Nanobody designs against an EthD family reductase

The target is an EthD family reductase from Candidatus Bathyarchaeota, and the sequence used may be just one domain of it.

Target sequence: MPTVFVLSKLRPGVDPKKYEKWVQEYDYPTSKKLKSIIHYRAYKVKGALEGEPEYSYIEHIYVTDIEEYKKDLSTSVAKELLKQWSSFIGEAKVLFTEVIE

The site spans a helical stretch of the target (K70, L73, K79, L82, K83, W85, S86), a neighbouring strand (G90, E91, A92, V94) and the loop residues R11 and I89. All structures and binding effects described here are predicted by computation, and none has been measured. The binder is a 125-residue nanobody, numbered sequentially along its chain rather than by an antibody scheme.

Starting design: QVQLQESGGGLVQPGGSLRLSCAASGFTVDDYTMGWFRQAPGKEREFVAASNLNDVLRNYADSVKGRFTISTDNAKNTVYLQMNSLNSGDTAVYYCAAAPNFLFFYSTPKDYDYWGQGTQVTVSS

Predicted structure:
């Protein structure tokens, strides 16, 4: 099952409470409209074993398959979602993974 | 009509720096995947750097990581490639490219719809 992890941090000056409210009120409901997304959760990083964590949020996205997810990201719904997301997020890394059985 | 115009190439000594610019028209760079590719004589066009979602996602070829930085200036509708610590292996024609959609596999030239004409970078001792 293809899984996407997104590691992210906010743009300077962005209020984390406003971003997290946007995640709850817009990101989650809108993501459910994307047929390729089986499951999506965002996680707030609370710390690192040592030092300051490099990223503030982790997103865990289960998808039906990468090509269907790619198609969904081309829809107007997804483009608007990503545009709003990019107004909060200043840097991210996207990892495409598969489970080790 | 989409157009991309690169500038800023030239001759530079090893260890030097250059900043390439790619002015875009016909679209807004913050809505596109913007990429830099390069081609040395006798070689295939290879990936250098890409920016998605207004610099939220910046990716680099291993050979340039830590030395090159991609960035965008939305007010000028321009994407930049800052190239530091240049060496002879960086000599190539550099191309700006754009795709209207988010690219998962940003390093594949055929996934980009629009290309500039290129600017020559030459690193010589």
């Amino acid at each position: 099952m293809p899984t996407v992890f997104v590691l992210s941090k906010l743009r300077p000056g962005v209020d984390p409470k406003k971003y997290e409210k946007w995640v709850q009120e817009y990101d989650y409901p809108t993501s459910k409209k994307l047929k390729s997304i089986i499951h999506y959760r965002a996680y707030k990083v609370k710390g690192a074993l040592e030092g300051e964590p490099e990223y503030s949020y982790i997103e865990h996205i289960y998808v039906t398959d990468i090509e269907e997810y790619k198609k969904d990201l081309s829809t107007s719904v997804a483009k608007e979602l990503l545009k709003q997301w990019s107004s909060f997020i200043g840097e991210a890394k996207v990892l495409f993974t598969e489970v080790i059985e | 009509q989409v157009q991309l115009q690169e500038s800023g190439g030239g001759l530079v000594q090893p260890g030097g720096s250059l900043r390439l610019s790619c002015a875009a028209s016909g679209f807004t760079v913050d809505d596109y995947t913007m990429g830099w590719f390069r081609q040395a004589p006798g070689k295939e066009r290879e990936f250098v750097a890409a920016s998605n979602l207004n610099d939220v996602l910046r990716n680099y070829a291993d050979s340039v990581k830590g030395r090159f930085t991609i960035s965008t200036d939305n007010a000028k509708n321009t994407v930049y490639l800052q190239m530091n610590s240049l060496n002879s292996g960086d000599t190539a024609v550099y191309y700006c490219a754009a795709a209207p959609n988010f690219l998962f596999f940003y390093s594949t030239p055929k996934d980009y719809d629009y290309w500039g004409q290129g600017t020559q970078v030459t690193v010589s001792s």

In the binder's CDR2, L53 rests on target L82 and W85, and L57 on target A92 and V94. Between them, V56 sits against target W85, S86, I89, E91 and A92, with a backbone-to-backbone hydrogen bond to A92. In CDR3, N101 hydrogen-bonds to target K79, F102 touches target L73, F104 lies against target I66, Y69, L73 and F96, and F105 meets target I66. Swaps are always in the binder, and each mutant is compared with the parent sequence, the best design up to that point.

The mutant L53→T + V56→R + L57→Y ranks far worse than the starting design, and no reliable bound structure emerges. All three CDR2 positions held aliphatic side chains against largely nonpolar target surface. Making them polar, charged or bulky probably spoils that fit, though the blame cannot be divided.

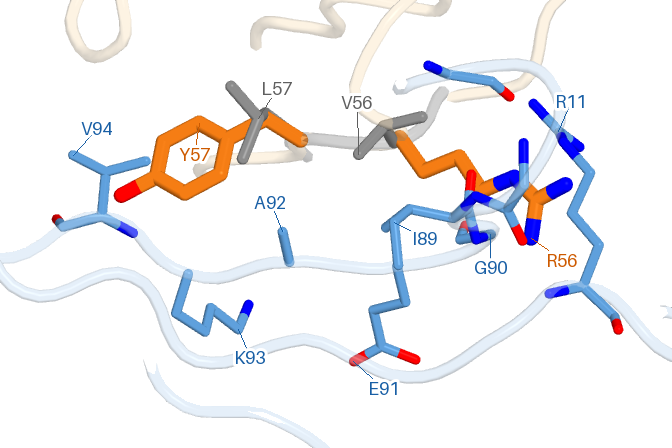
V56→R and L57→Y overlaid on the parent's pose near target S86, I89, A92 and V94, with old side chains gray, new ones orange and target residues blue. Throughout, dashed lines are the polar contacts of just the one model drawn; the text counts only contacts that most of the models share.

V56→H alone is also far inferior by the score and leaves the binding pose uncertain. Valine fits among target W85, I89 and A92, where a wider, polar ring plausibly cannot sit without disturbing the backbone hydrogen bond.

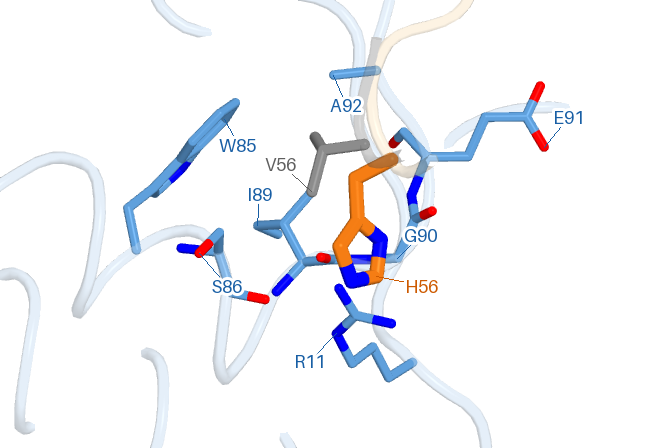
V56→H overlaid on the parent's pose, beside target W85, I89 and A92.

With D55→I + V56→L + L57→W, the design ranks much worse and has no dependable placement. D55 only grazes target G90, while the other two swaps enlarge side chains already in contact with the target's strand. Crowding may explain it, and added hydrophobicity is evidently not enough.

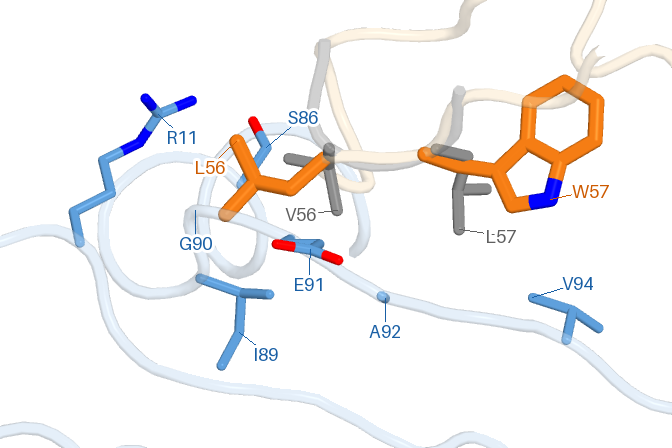
V56→L and L57→W overlaid on the parent's pose, near target I89, A92 and V94.

L53→G + V56→A + F104→L ranks far below the parent sequence, again without a settled complex. Each swap trims a contacting side chain, so the binder probably loses coverage of target L82, W85 and the patch around L73 all at once.

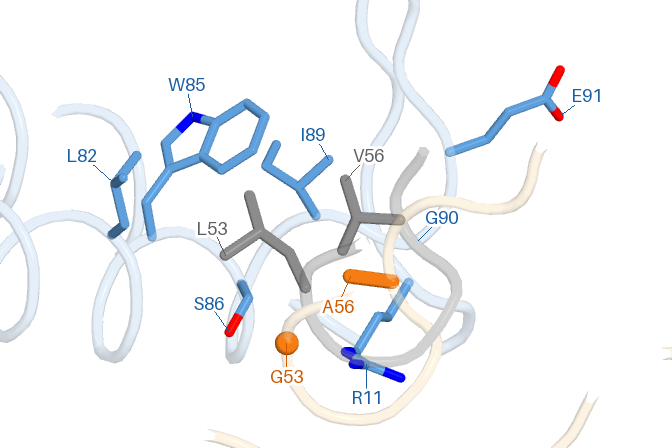
V56→A and L53→G, with target L82, W85 and I89.

V56→Y + L57→M + F102→D is greatly inferior by the score, and the model cannot place it with confidence. A large ring replaces the compact valine, and a carboxylate replaces the ring that lay on target L73. Either could be costly, and the methionine's part is unknown.

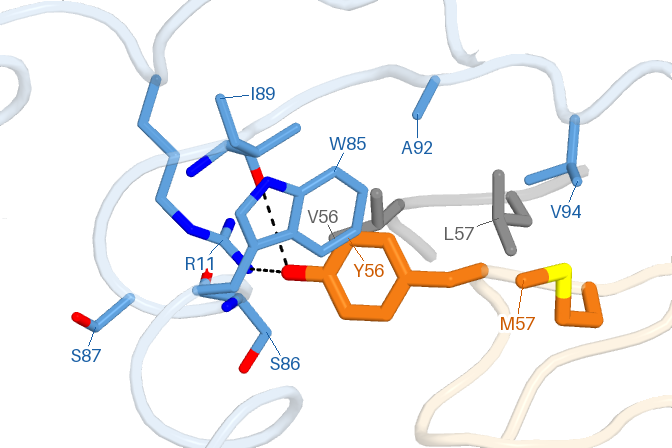
V56→Y and L57→M, with target W85, I89, A92 and V94.

L53→V + R58→N + F104→W ranks about level with the parent sequence and is not carried forward. V53 still reaches target L82 and W85, while N58 gives up only a glancing touch on target K93. W104 keeps target Y69, L73 and F96, and trades I66 for K70 and V94. This patch seems to have room for a larger aromatic, though gains and losses could be cancelling.

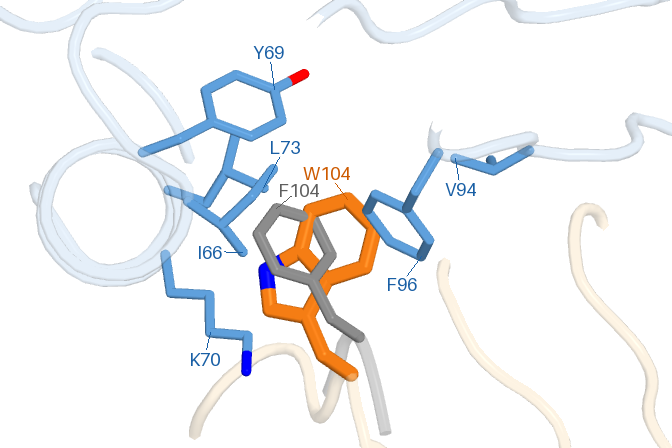
F104→W among target I66, Y69, K70, L73, V94 and F96.

The single swap D55→Y ranks far worse, with no trustworthy pose. The aspartate scarcely meets target G90, so the contacts do not explain this. It may help shape the CDR2 turn that presents V56.

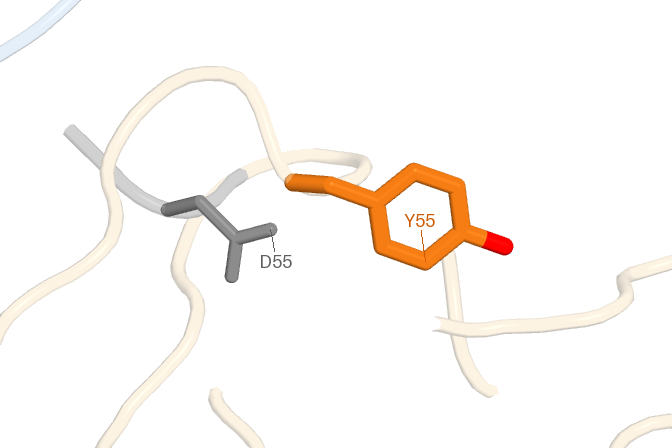
D55→Y, with no target residue close enough to be drawn.

For V56→E, the ranking is much worse and the docking becomes uncertain. The swap would put a negative charge against target W85 and I89 and close to target E91, likely paying for lost water with little in return.

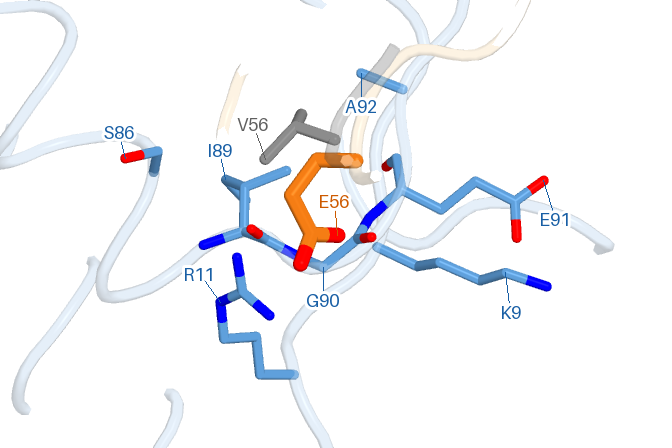
V56→E overlaid on the parent's pose, near target R11, I89, E91 and A92.

L57→D + P100→A + F104→R comes out far inferior by the score and yields no convincing complex. Charges replace the nonpolar side chains on target V94 and around target L73 and F96. P100 only brushes target K79, but removing it may also loosen CDR3.

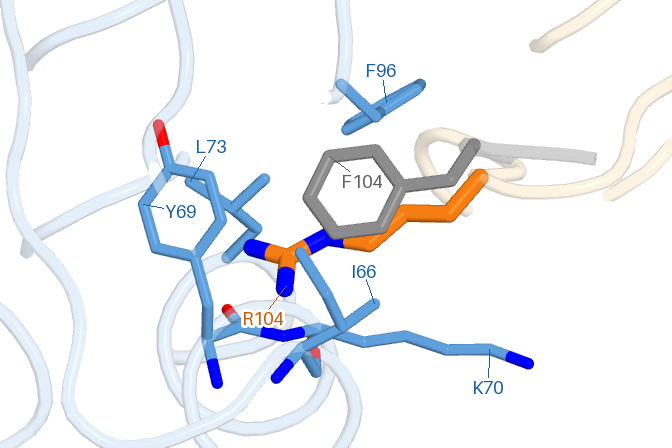
F104→R overlaid on the parent's pose, among target I66, Y69, L73 and F96.

L53→I + V56→A + N101→F ranks worse, though it retains a pose. I53 keeps target L82 and W85, and F101 exchanges the hydrogen bond to target K79 for packing on K79 and L82. A56 preserves the backbone bond and still touches target W85 and I89, but its packing on S86, E91 and A92 is gone. An underfilled site is a reasonable, unisolated explanation.

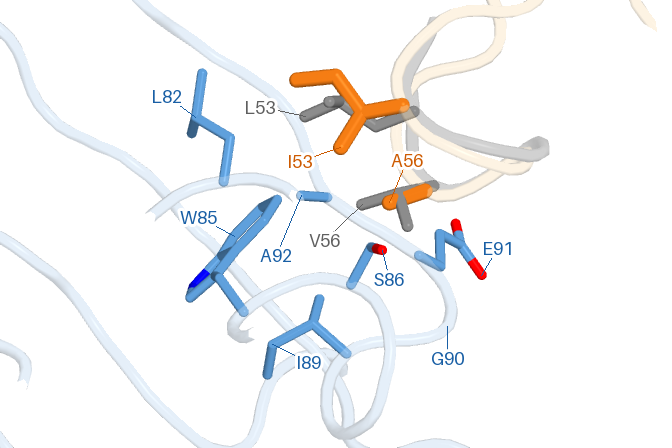
V56→A and L53→I, with target L82, W85, S86, I89 and A92.

A99→L + N101→S + F102→M ranks better and becomes the parent sequence. Position 99 has no lasting target contact before or after, and S101 drops the hydrogen bond to target K79. M102 lies on K79 instead of target L73, which binder L103 now picks up. Meanwhile binder L53, L57 and F104 lose target W85, V94 and Y69, respectively. Flexible methionine may let CDR3 settle more comfortably along the helix, but no swap can be credited separately.

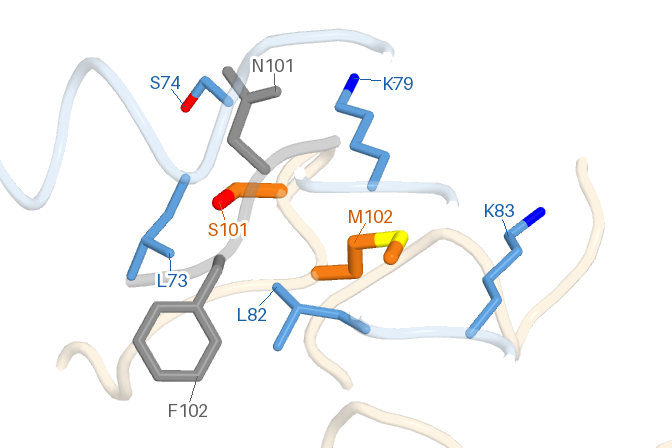
F102→M and N101→S, with target L73, K79, L82 and K83.

Against this new parent sequence, R58→G is far inferior by the score. Here R58 forms a salt bridge with target E91, and glycine makes no stable contact. Losing the charge pair probably matters, as may the added backbone flexibility. The earlier R58→N mutant, which ranked level, had no such bridge to lose.

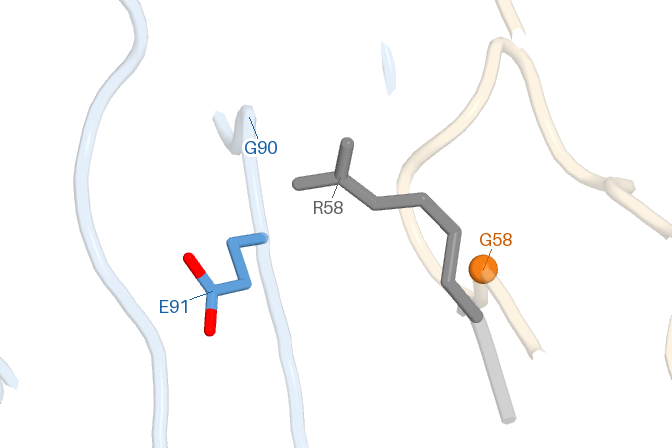
R58→G, with target G90 and E91.

D31→Y + N54→T + R58→K ranks far worse, and its position on the target is unresolved. In the parent sequence, D31 of CDR1 pairs with target K83, N54 has a backbone hydrogen bond to target R11, and R58 pairs with target E91. All these polar links are put at risk together, although lysine does keep the positive charge.

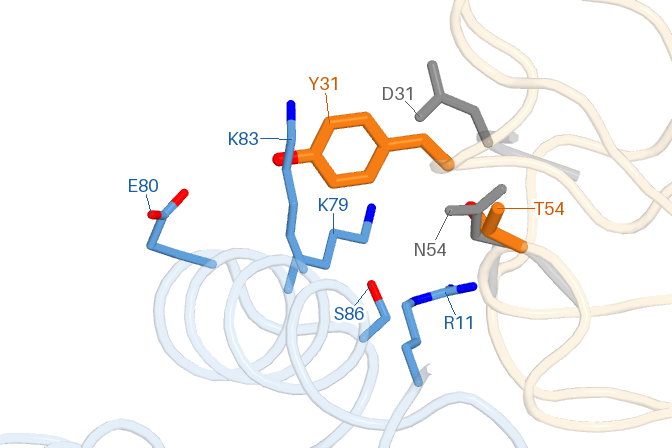
D31→Y and N54→T, with target R11, K83 and S86.

A large fall in rank follows D55→I + V56→P + L103→I, which has no credible bound arrangement. Proline lacks the amide hydrogen and restricts the backbone, which could disrupt pairing with target A92. The mutant also alters D55 and reshapes the leucine lying on target L73 and L82.

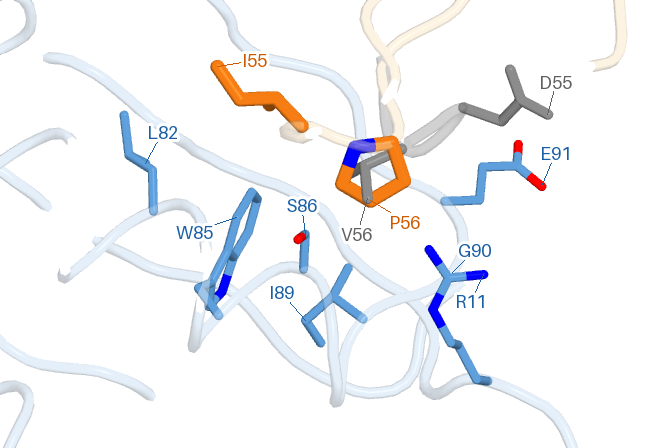
V56→P and D55→I overlaid on the parent's pose, near target W85, I89 and G90.

F105→Y is superior by the score and is carried forward. Neither ring holds a steady target contact in this background, yet binder L53 regains target W85 and adds S86. The effect seems indirect, perhaps because the hydroxyl suits an exposed position or shifts how the loops sit.

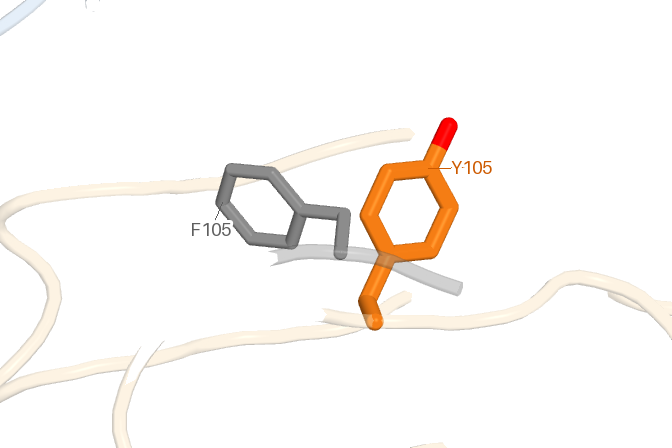
F105→Y, with no target residue near enough to be drawn.

V56→I + L57→I + F104→I ranks worse than the updated parent sequence. I56 keeps the valine's contacts and adds target G90, and I57 stays on target A92. Where F104 now touches only target K70, I104 also reaches L73 and F96. However, binder L53 loses target L82 and S86, and N54 loses its bond to target R11. The local gains may come at the price of displacing the rest of CDR2.

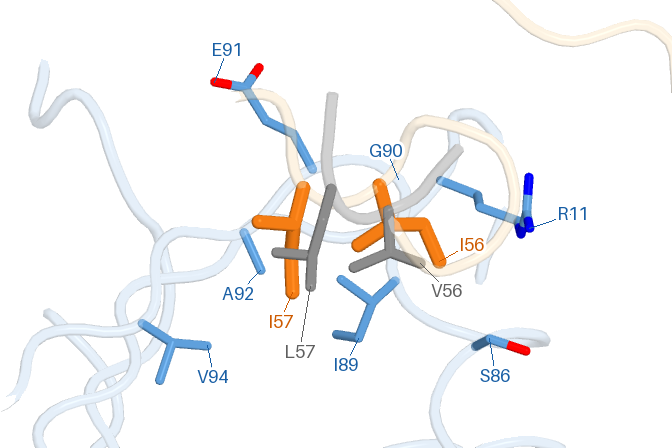
V56→I and L57→I, with target R11, S86, I89, G90 and A92.

F104→E is inferior by the score. The phenylalanine rests against target K70, whereas glutamate hardly reaches it and forms no salt bridge. Nonpolar contact with the lysine's long side chain appears more useful here than an opposite charge.

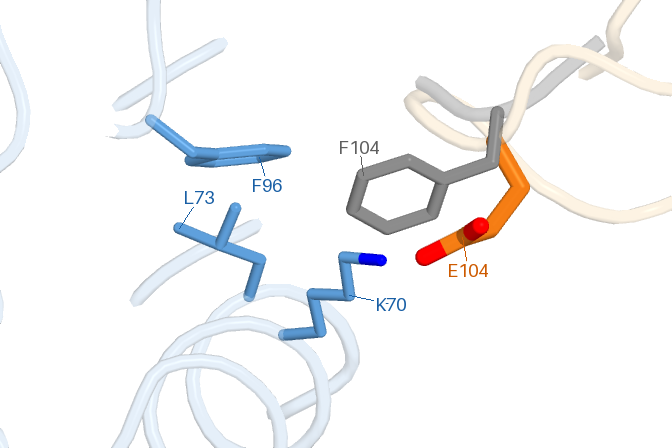
F104→E, with target K70, L73 and F96.

D31→Y on its own ranks far worse. The salt bridge to target K83 gives way to a faint touch from the tyrosine, suggesting that this charge pair matters to predicted binding. This swap alone could account for the result of the earlier triple mutant containing it.

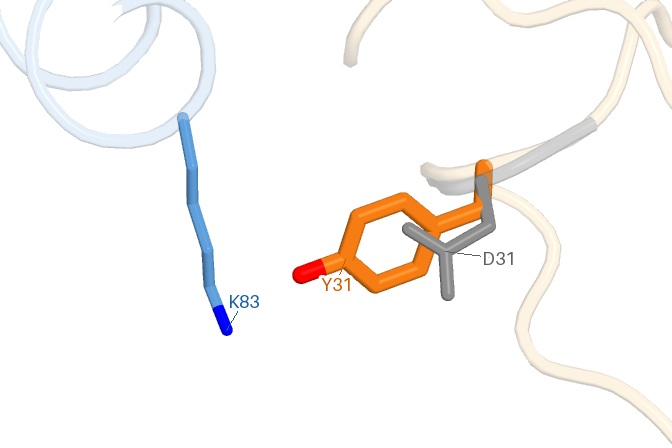
D31→Y beside target K83.

With N54→M, the design ranks worse. The backbone hydrogen bond to target R11 survives, but methionine cannot replace the asparagine's hydrogen bond to target S86, which is the likely cost.

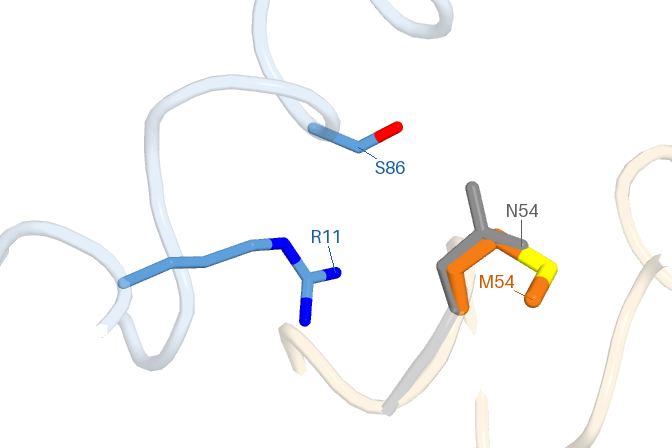
N54→M, with target R11 and S86.

The best design overall carries A99→L + N101→S + F102→M + F105→Y. It ranks far better than the start, and its predicted interface is moderately confident.

Final design: QVQLQESGGGLVQPGGSLRLSCAASGFTVDDYTMGWFRQAPGKEREFVAASNLNDVLRNYADSVKGRFTISTDNAKNTVYLQMNSLNSGDTAVYYCAALPSMLFYYSTPKDYDYWGQGTQVTVSS

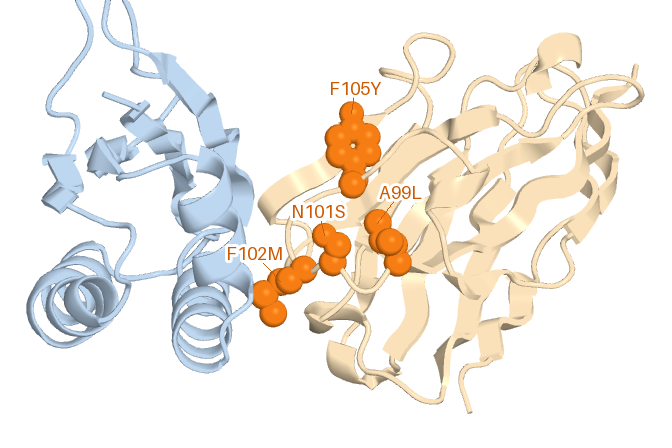
The whole final complex, with the target pale blue, the binder pale orange and side chains that differ from the start as orange spheres.

The predictions favor a compact, nonpolar binder residue at 56, nestled against target W85 and I89 with its backbone bonded to A92. Valine does best: histidine and glutamate each rank far worse alone, and every combination that changes it also ranks lower. Around it, they favor aliphatic side chains at 53, on target L82 and W85, and at 57, on target A92. Among the binder's polar residues, they favor an acid at 31 for target K83 and asparagine at 54 for target S86. R58 is worth keeping too, although its salt bridge to target E91 appears in an intermediate design and is not among the final design's main contacts.

In CDR3, the favored arrangement has M102 along target K79, L82 and K83, L103 on target L73 and L82, an aromatic at 104 against target K70, and tyrosine at 105 without steady target contact. The predictions argue against charge at binder positions 56 and 104, tyrosine in place of D31 or D55, and extra local packing that comes with the loss of CDR2's other contacts.